User: Which surface does this minibinder cover on its target, an IPExxxVDY family protein from Bacteroidota?

Target: MAKKTLFRLEFETEYRVVGVFCPEKDYRLCWLLNSKMGYNFRRLPDFEQVSVEDKPSSFYSVFGFEIESLQRTFFLMNNRSSNGSRLFASPPGLDYLMLVKADESRFNFSDLVKKIRTLPQVTASYLLDDVLGKNKGTFLYDFELYVSQKGKIQKN

Starting binder: SKEEVMERVKEKLAKVIRRLGSRYGSEETTQQILEIVSNYVSFVFGDPGVSAKAAKKRAILFTKRLLNFVLGLEDLDEDFEEVEQ

In silico complex, binder last:
């Protein structure tokens, strides 16, 4: 039984994190990315940040798609939960995260950021990998489990 | 003292993982789980914004979720009582 389960959790951090500052609602930004940049983001189950203190869990909307032939995976995540909590408090005012897994020898993250900044509704965008620091590490472990259990991208 | 709590949590989690891995898994799978959990514990305890109490609870929750995903195990509260202490 255990040998038939594909245990392929890659906790080596391969995701790059792009910050997107955009006042639009999540479904609107998703539509803009799809219609203007040719992406195929689809809604996934919410990401749950379980509270271990005296506060309720926070839920963050997630959209995702992959280009299997190029081994590229994209997630768009709301940085603000429905209860007003923020997944990442820094940088201040961060609205969304785009998590991208791609072969860096064949994918230019600077060009990605430039394309995102062409959207008039985006007020700023840049790579956040170093800005997030150690908080990125623990988040990515939790996120990888989310992807494995709830956030699977449907293949066509 | 946060470092002392971290080392105790690592040791106690390793005990639980080896016991459950021996009964329900394989040596290779058990070693993978041990490595992943050890890294997670180091990350969460290394965050100065997280108390030792909160880091411990996060490490336990993460480990339960990982064991469920990899080994299909559920209802692990009793197995983790010694870590809670």
């Amino acid at each position: 039984m255990a040998k038939k389960t594909l245990f392929r959790l890659e906790f080596e951090t391969e995701y790059r994190v792009v910050g997107v500052f955009c006042p639009e609602k999540d479904y609107r930004l998703c539509w803009l990315l799809n219609s203007k940049m040719g992406y195929n983001f689809r809604r996934l189950p919410d990401f749950e940040q379980v509270s271990v203190e005296d506060k309720p869990s926070s839920f963050y909307s997630v959209f995702g798609f992959e280009i299997e032939s190029l081994q590229r995976t994209f997630f768009l995540m709301n940085n603000r939960s429905s209860n007003g909590s923020r997944l990442f408090a820094s940088p201040p005012g961060l609205d969304y995260l785009m998590l991208v897994k791609a072969d860096e020898s064949r994918f230019n993250f600077s060009d990605l950021v430039k394309k995102i900044r062409t959207l008039p509704q985006v007020t700023a965008s840049y790579l956040l990998d170093d800005v997030l620091g150690k908080n990125k590490g623990t988040f990515l472990y939790d996120f990888e489990l989310y992807v494995s259990q709830k956030g699977k991208i449907q293949k066509n | 003292s946060k470092e002392e709590v971290m080392e105790r949590v690592k040791e106690k989690l390793a005990k639980v993982i080896r016991r459950l891995g021996s009964r329900y898994g394989s040596e290779e799978t058990t070693q993978q789980i041990l490595e992943i959990v050890s890294n997670y514990v180091s990350f969460v305890f290394g965050d100065p914004g997280v108390s030792a109490k909160a880091a411990k609870k996060r490490a336990i929750l993460f480990t339960k979720r990982l064991l469920n995903f990899v080994l299909g195990l559920e209802d692990l509260d009793e197995d983790f009582e010694e870590v809670e202490q």

Reply: Its second and third helices cover a largely hydrophobic target surface: Phe7, Leu9 and Phe11, a loop bearing Val50 and Val52, and a helical stretch from Thr138 to Gln149. All structures and outcomes here are computed, not measured. Changes are always to the binder; three-letter names denote target residues unless marked otherwise.

User: The first step changes asparagine 39 to lysine and phenylalanine 43 to leucine. Both originals touch Tyr141, the phenylalanine also Thr138. What happens?

Reply: Predicted binding improves, making this the incumbent, the design that further changes build on. The lysine grazes Glu10 and Tyr141; the leucine meets Gly137 and Tyr141. Positive charge may suit that acidic neighbour.

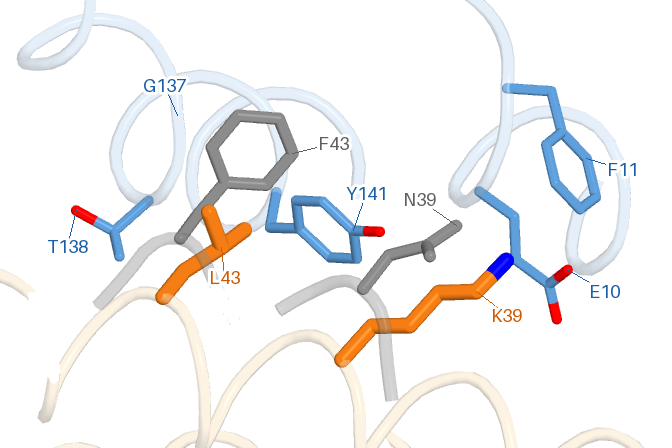
Asparagine 39 to lysine and phenylalanine 43 to leucine appear near Glu10 and Tyr141, with old side chains gray, new orange and target blue. Throughout, dashed lines are the polar contacts of just the one model drawn; the text follows the consensus of the predictions, so the two can differ.

User: What about alanine 54 to tyrosine and arginine 58 to glutamate, now touching Val52 and Gln49 respectively?

Reply: Predicted binding is greatly reduced, and no reliable complex emerges. Tyrosine may crowd the target loop, or glutamate may repel nearby acids.

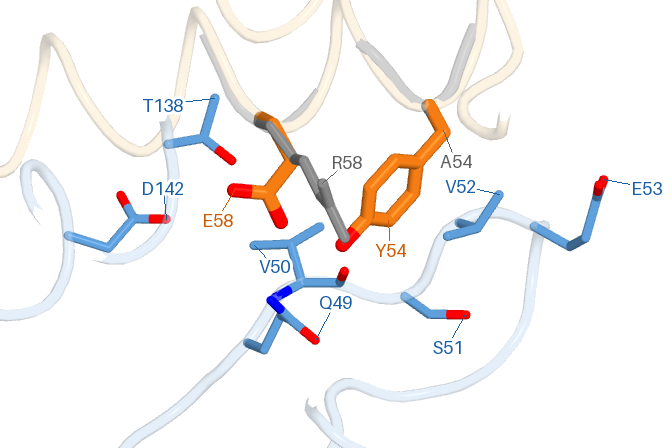
Alanine 54 to tyrosine and arginine 58 to glutamate are overlaid near Gln49 and Val52.

User: And phenylalanine 62 to isoleucine with leucine 71 to glutamine? Only the phenylalanine has steady partners, Tyr141 and Leu145.

Reply: This is expected to hurt badly. The binder's placement becomes uncertain, perhaps because the ring fills space that isoleucine cannot.

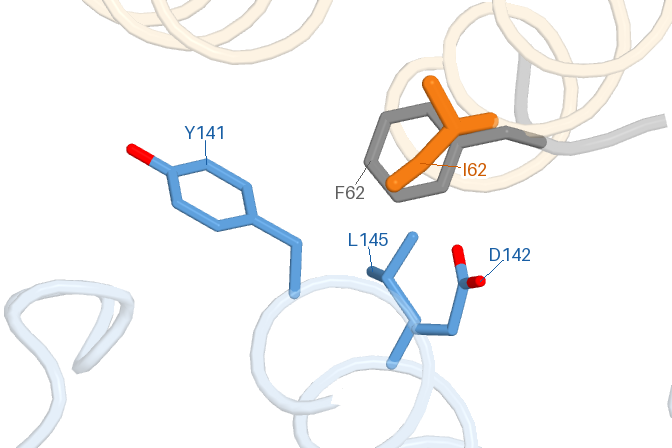
Phenylalanine 62 to isoleucine appears beside Tyr141 and Leu145.

User: Glycine 46 to alanine, proline 48 to aspartate and phenylalanine 69 to leucine? Only the phenylalanine holds contacts: Thr5, Leu145, Ser148 and Gln149.

Reply: This is predicted to bind more tightly and becomes the incumbent. Leucine meets Leu9, Ser148 and Gln149, possibly fitting more easily; the other two still lack steady partners.

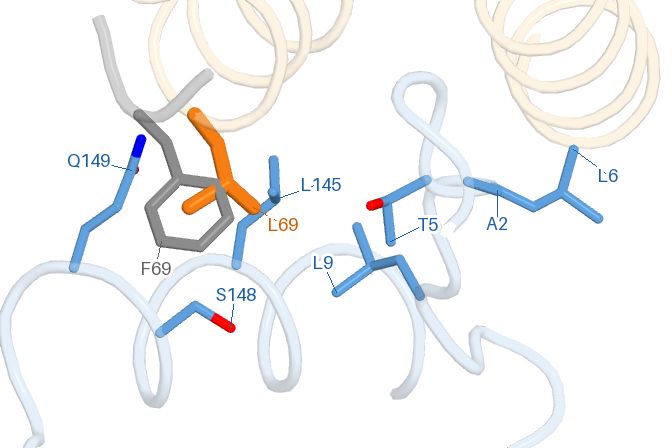
Phenylalanine 69 to leucine appears with Leu9, Ser148 and Gln149.

User: Alanine 54 to valine and arginine 65 to lysine? The alanine grazes Val52 and Glu53; the arginine, near Lys150, salt-bridges Glu48 and has a backbone hydrogen bond with Gln149.

Reply: Predicted binding is reduced. Valine rests on Val52, while lysine meets Leu145 and keeps the Gln149 bond. Losing the salt bridge may outweigh the added packing.

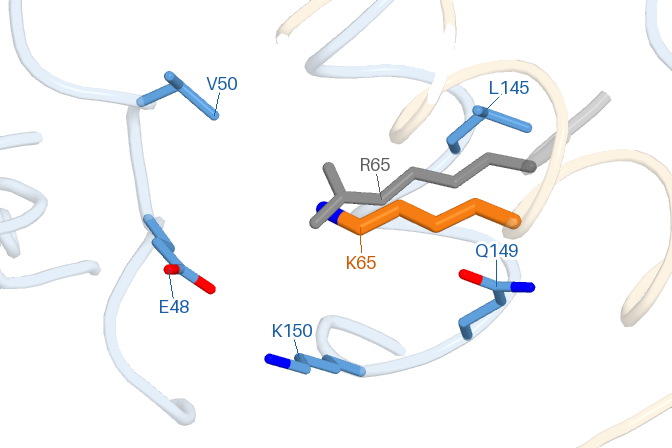
Arginine 65 to lysine appears with Glu48 and Gln149.

User: Next come glutamine 32 to tryptophan, phenylalanine 62 to isoleucine and valine 70 to tyrosine. The phenylalanine touches Phe11, Tyr141 and Leu145; the others touch Phe7.

Reply: This is predicted to bind far more weakly. Tryptophan shifts to Arg8, tyrosine keeps Phe7, and isoleucine retains only Leu145, suggesting that lost aromatic packing matters.

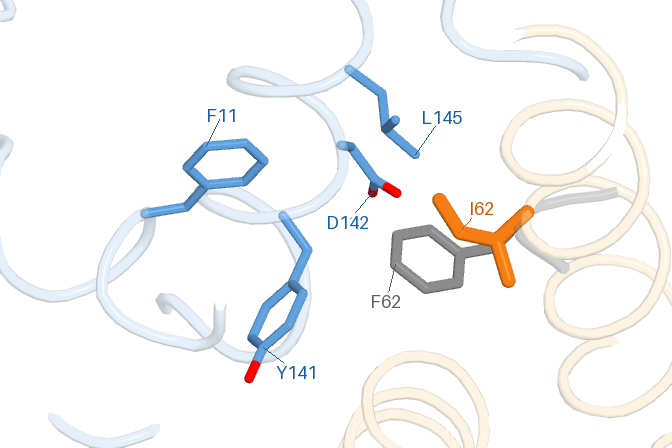
Phenylalanine 62 to isoleucine appears with Phe11, Tyr141 and Leu145.

User: How about aspartate 47 to histidine, valine 50 to methionine and asparagine 68 to serine? Their only contact is the asparagine brushing Gln149.

Reply: They are expected to help, and all carry forward. Histidine hydrogen-bonds to Asn135 and Thr138, and binder Asp48 gains a backbone bond with Asn135. Methionine and serine lack steady contacts, so the newly attached loop is the likeliest explanation.

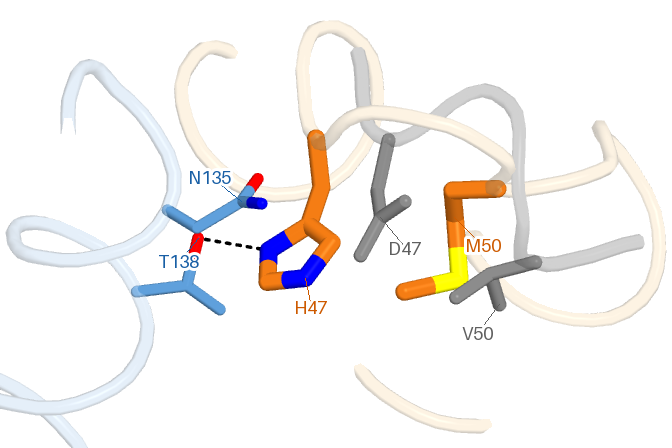
Aspartate 47 to histidine and valine 50 to methionine appear with Asn135 and Thr138.

User: Tyrosine 40 to methionine, alanine 46 to leucine, lysine 57 to alanine and phenylalanine 62 to glutamate? The tyrosine touches Thr138, Tyr141 and Asp142, the alanine grazes Lys134, the lysine meets Val52, and the phenylalanine has its three hydrophobic partners.

Reply: Predicted binding drops sharply, with no dependable pose. Burying glutamate among hydrophobic residues is one plausible cause.

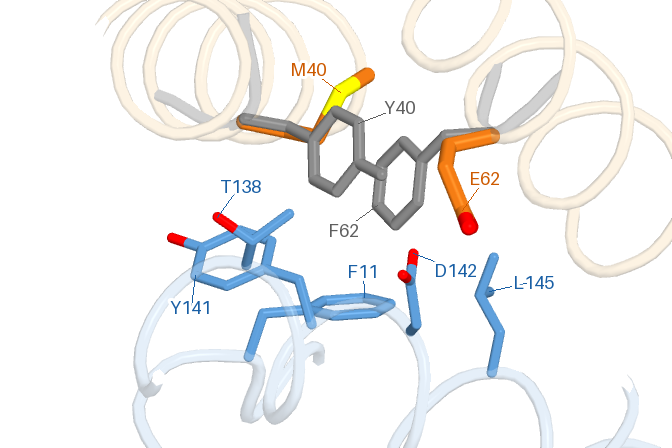
Tyrosine 40 to methionine and phenylalanine 62 to glutamate are overlaid near Tyr141 and Asp142.

User: Glutamate 28 to phenylalanine, isoleucine 36 to valine, leucine 43 to glutamate and arginine 65 to lysine? Position 28 has no partner, 36 touches Phe11 and Tyr141, 43 touches Gly137 and Tyr141, and 65 skims Glu48, Val50, Leu145 and Gln149.

Reply: These are expected to hurt greatly. Docking is uncertain, possibly because shrinking one side chain and charging another disrupts packing around Tyr141.

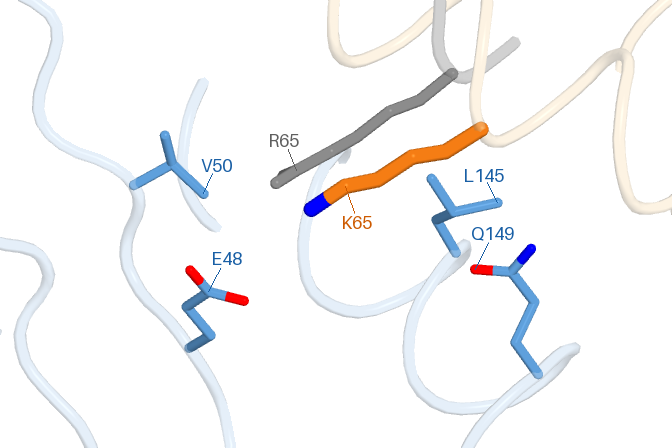
Arginine 65 to lysine appears with Glu48, Val50 and Leu145.

User: Isoleucine 36 to leucine, leucine 61 to methionine and leucine 69 to asparagine? The first touches Phe11 and Tyr141, the second Val50, the third Ser148.

Reply: Predicted binding is much reduced. Position 36 loses Tyr141, methionine keeps Val50, and asparagine hydrogen-bonds to Ser148 and meets Gln149. Binder Lys39 also loses a salt bridge with Glu12. The new bond probably cannot repay these losses.

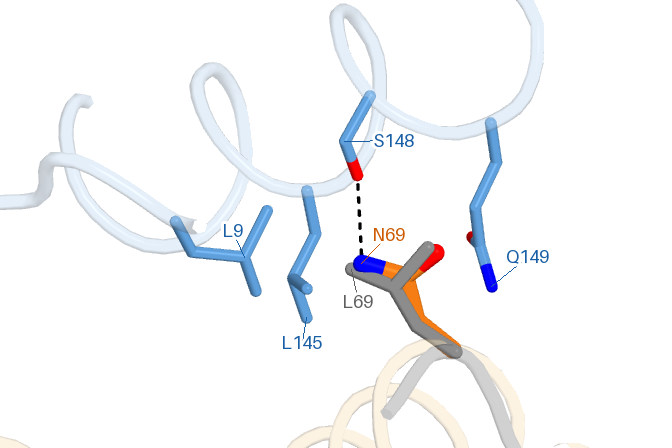
Leucine 69 to asparagine appears beside Ser148 and Gln149.

User: Tyrosine 40 to glutamate, leucine 43 to arginine, aspartate 48 to asparagine and leucine 69 to methionine? The first two share Tyr141, the aspartate bonds with Lys134 and Asn135, and position 69 touches Ser148.

Reply: Far weaker binding is predicted, without a trustworthy arrangement. Two new charges probably suit the Tyr141 patch poorly.

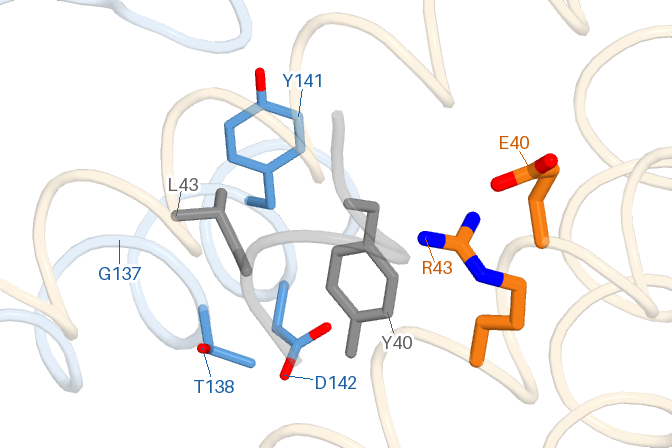
Tyrosine 40 to glutamate and leucine 43 to arginine are overlaid near Tyr141 and Asp142.

User: Valine 5 to aspartate, leucine 43 to phenylalanine, aspartate 48 to serine and alanine 54 to valine? Position 5 has no partner, 43 touches Gly137 and Tyr141, 48 bonds with Lys134 and Asn135, and 54 meets Val52.

Reply: Predicted binding is improved, giving a new incumbent. Phenylalanine adds packing and a backbone hydrogen bond with Thr138; serine trades the Lys134 salt bridge for another Asn135 bond. Position 5 stays free and 54 only skims the target. The ring may fit better, so the first step's gain need not have come from leucine.

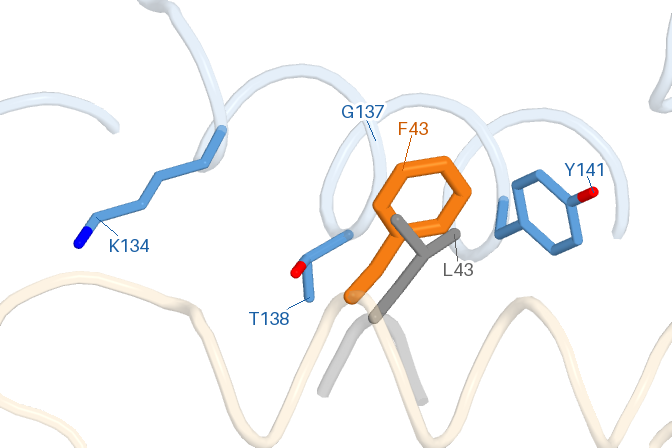
Leucine 43 to phenylalanine appears with Gly137, Thr138 and Tyr141.

User: Tyrosine 24 to asparagine, phenylalanine 43 to leucine and serine 48 to proline? The tyrosine lacks steady contacts; the others have those just described.

Reply: Predicted binding falls steeply. Leucine keeps Gly137 and Tyr141, but asparagine and proline engage nothing steadily. Binder positions 40, 43, 44 and 47 all lose interactions with Thr138, suggesting that the whole region loosens.

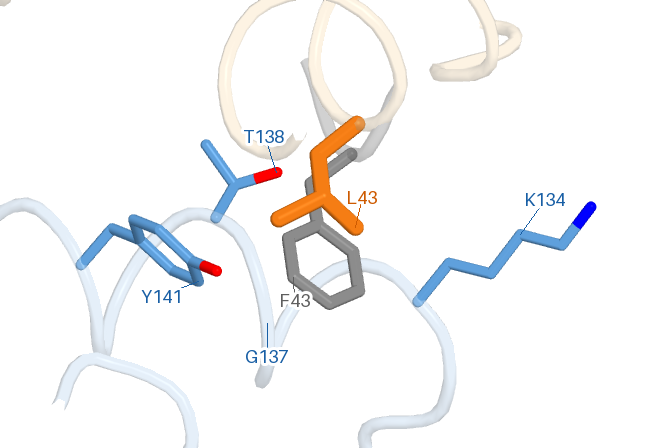
Phenylalanine 43 to leucine appears beside Thr138 and Tyr141.

User: Glutamine 32 to isoleucine, lysine 39 to glutamine and phenylalanine 62 to leucine? Position 32 touches Leu6 and Phe7, 39 Glu12 and Tyr141, and 62 Phe11, Tyr141 and Leu145.

Reply: This is predicted to bind much more weakly, with its placement unresolved. Removing the ring and the Glu12 salt bridge could both contribute.

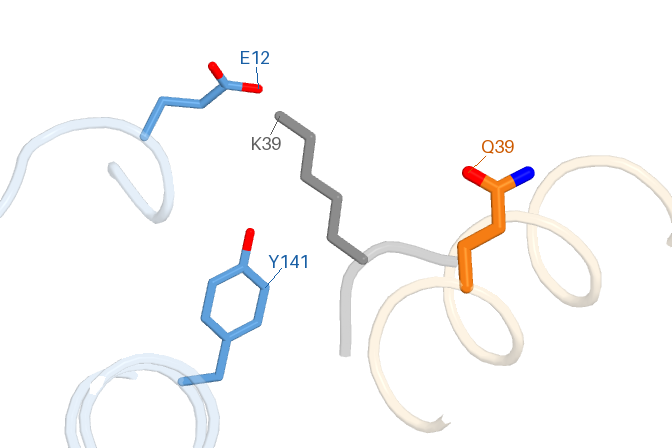
Lysine 39 to glutamine is overlaid near Glu12 and Tyr141.

User: Arginine 65 to threonine, leucine 66 to methionine and leucine 69 to valine? The first two make glancing contacts, including Leu145; the third touches Leu9 and Ser148.

Reply: They are expected to hurt severely, and no convincing complex forms. The modest original contacts do not explain so large a loss.

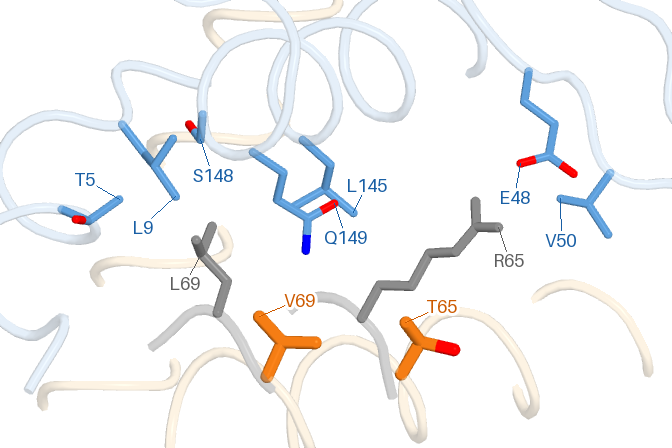
Arginine 65 to threonine and leucine 69 to valine are overlaid near Leu145 and Ser148.

User: Lysine 57 to leucine, leucine 69 to arginine and valine 70 to isoleucine? The lysine touches Val52, the leucine Leu9 and Ser148, the valine Leu6.

Reply: Weaker binding is predicted. Leucine keeps Val52, isoleucine meets Phe7 and Leu9, and arginine bonds to the Ser148 backbone but approaches Lys152. That repulsion may be responsible, along with binder His47 losing its Thr138 bond.

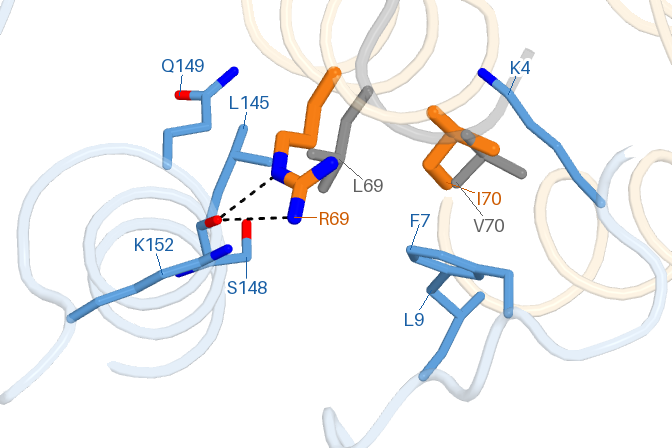
Leucine 69 to arginine and valine 70 to isoleucine appear with Phe7, Ser148 and Lys152.

User: Isoleucine 36 to arginine, leucine 61 to valine and valine 70 to tryptophan? The first touches Phe11 and Tyr141, the second Val50, the third Leu6.

Reply: Predicted binding is greatly reduced. Arginine and valine keep those partners, tryptophan finds none, and binder Phe43 and His47 lose their Thr138 bonds. A charge between aromatic rings may unsettle the interface.

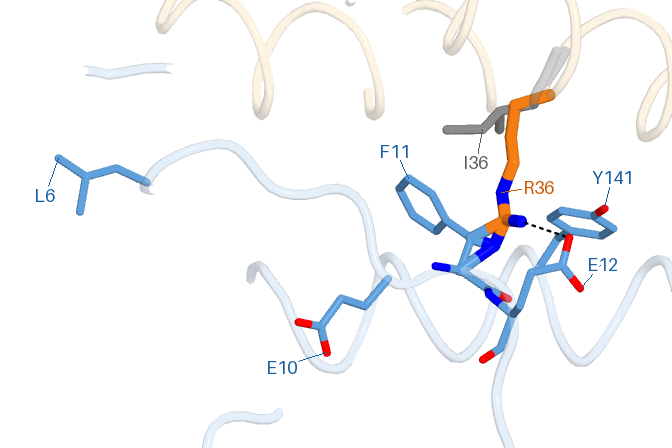
Isoleucine 36 to arginine appears with Phe11 and Tyr141.

User: Tyrosine 40 to phenylalanine and histidine 47 to glutamine? The tyrosine hydrogen-bonds to Asp142, the histidine to Asn135 and Thr138.

Reply: Much weaker binding is expected, and the pose is uncertain. Phenylalanine lacks the hydroxyl for Asp142, and glutamine may not reproduce histidine's bonds; either could matter.

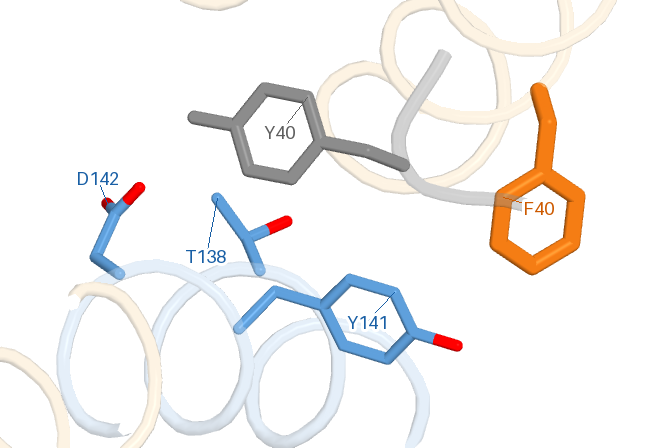
Tyrosine 40 to phenylalanine is overlaid near Thr138, Tyr141 and Asp142.

User: Which design is best overall?

Reply: The incumbent from step twelve, which builds on steps one, four and seven, is predicted to bind far more tightly than the start, with a confidently modelled interface.

Final binder: SKEEDMERVKEKLAKVIRRLGSRYGSEETTQQILEIVSKYVSFVFAHSGMSAKVAKKRAILFTKRLLSLVLGLEDLDEDFEEVEQ

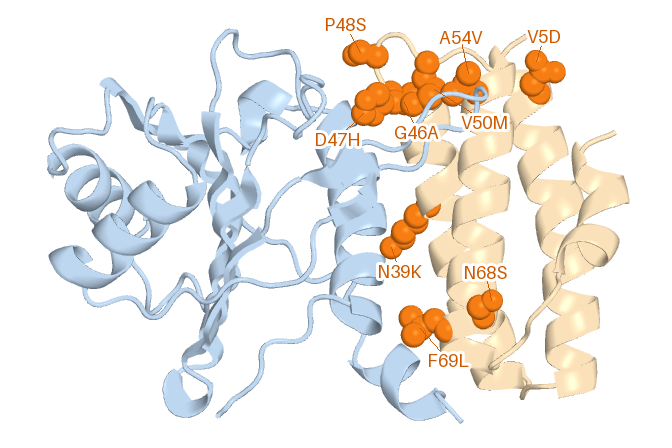
The final complex shows the target pale blue, the binder pale orange and side chains differing from the start as orange spheres.

User: What does this target want from a binder?

Reply: Changes come in groups, so individual roles are inferred. The predictions favor hydrophobic packing around Tyr141 from binder Ile36, Tyr40, Phe43 and Phe62, flanked by binder Leu61 on Val50 and binder Leu69 on Leu9 and Ser148.

They also favor matched polar groups: a tyrosine hydroxyl at 40 and arginine at 58 for Asp142, lysine at 39 for Glu12, histidine at 47 for Asn135 and Thr138, and serine at 48 for Asn135. They argue against removing the ring at 62, putting charges at 36, 40, 43 or 62, bringing positive charge near Lys152, and giving up the bonds to Thr138.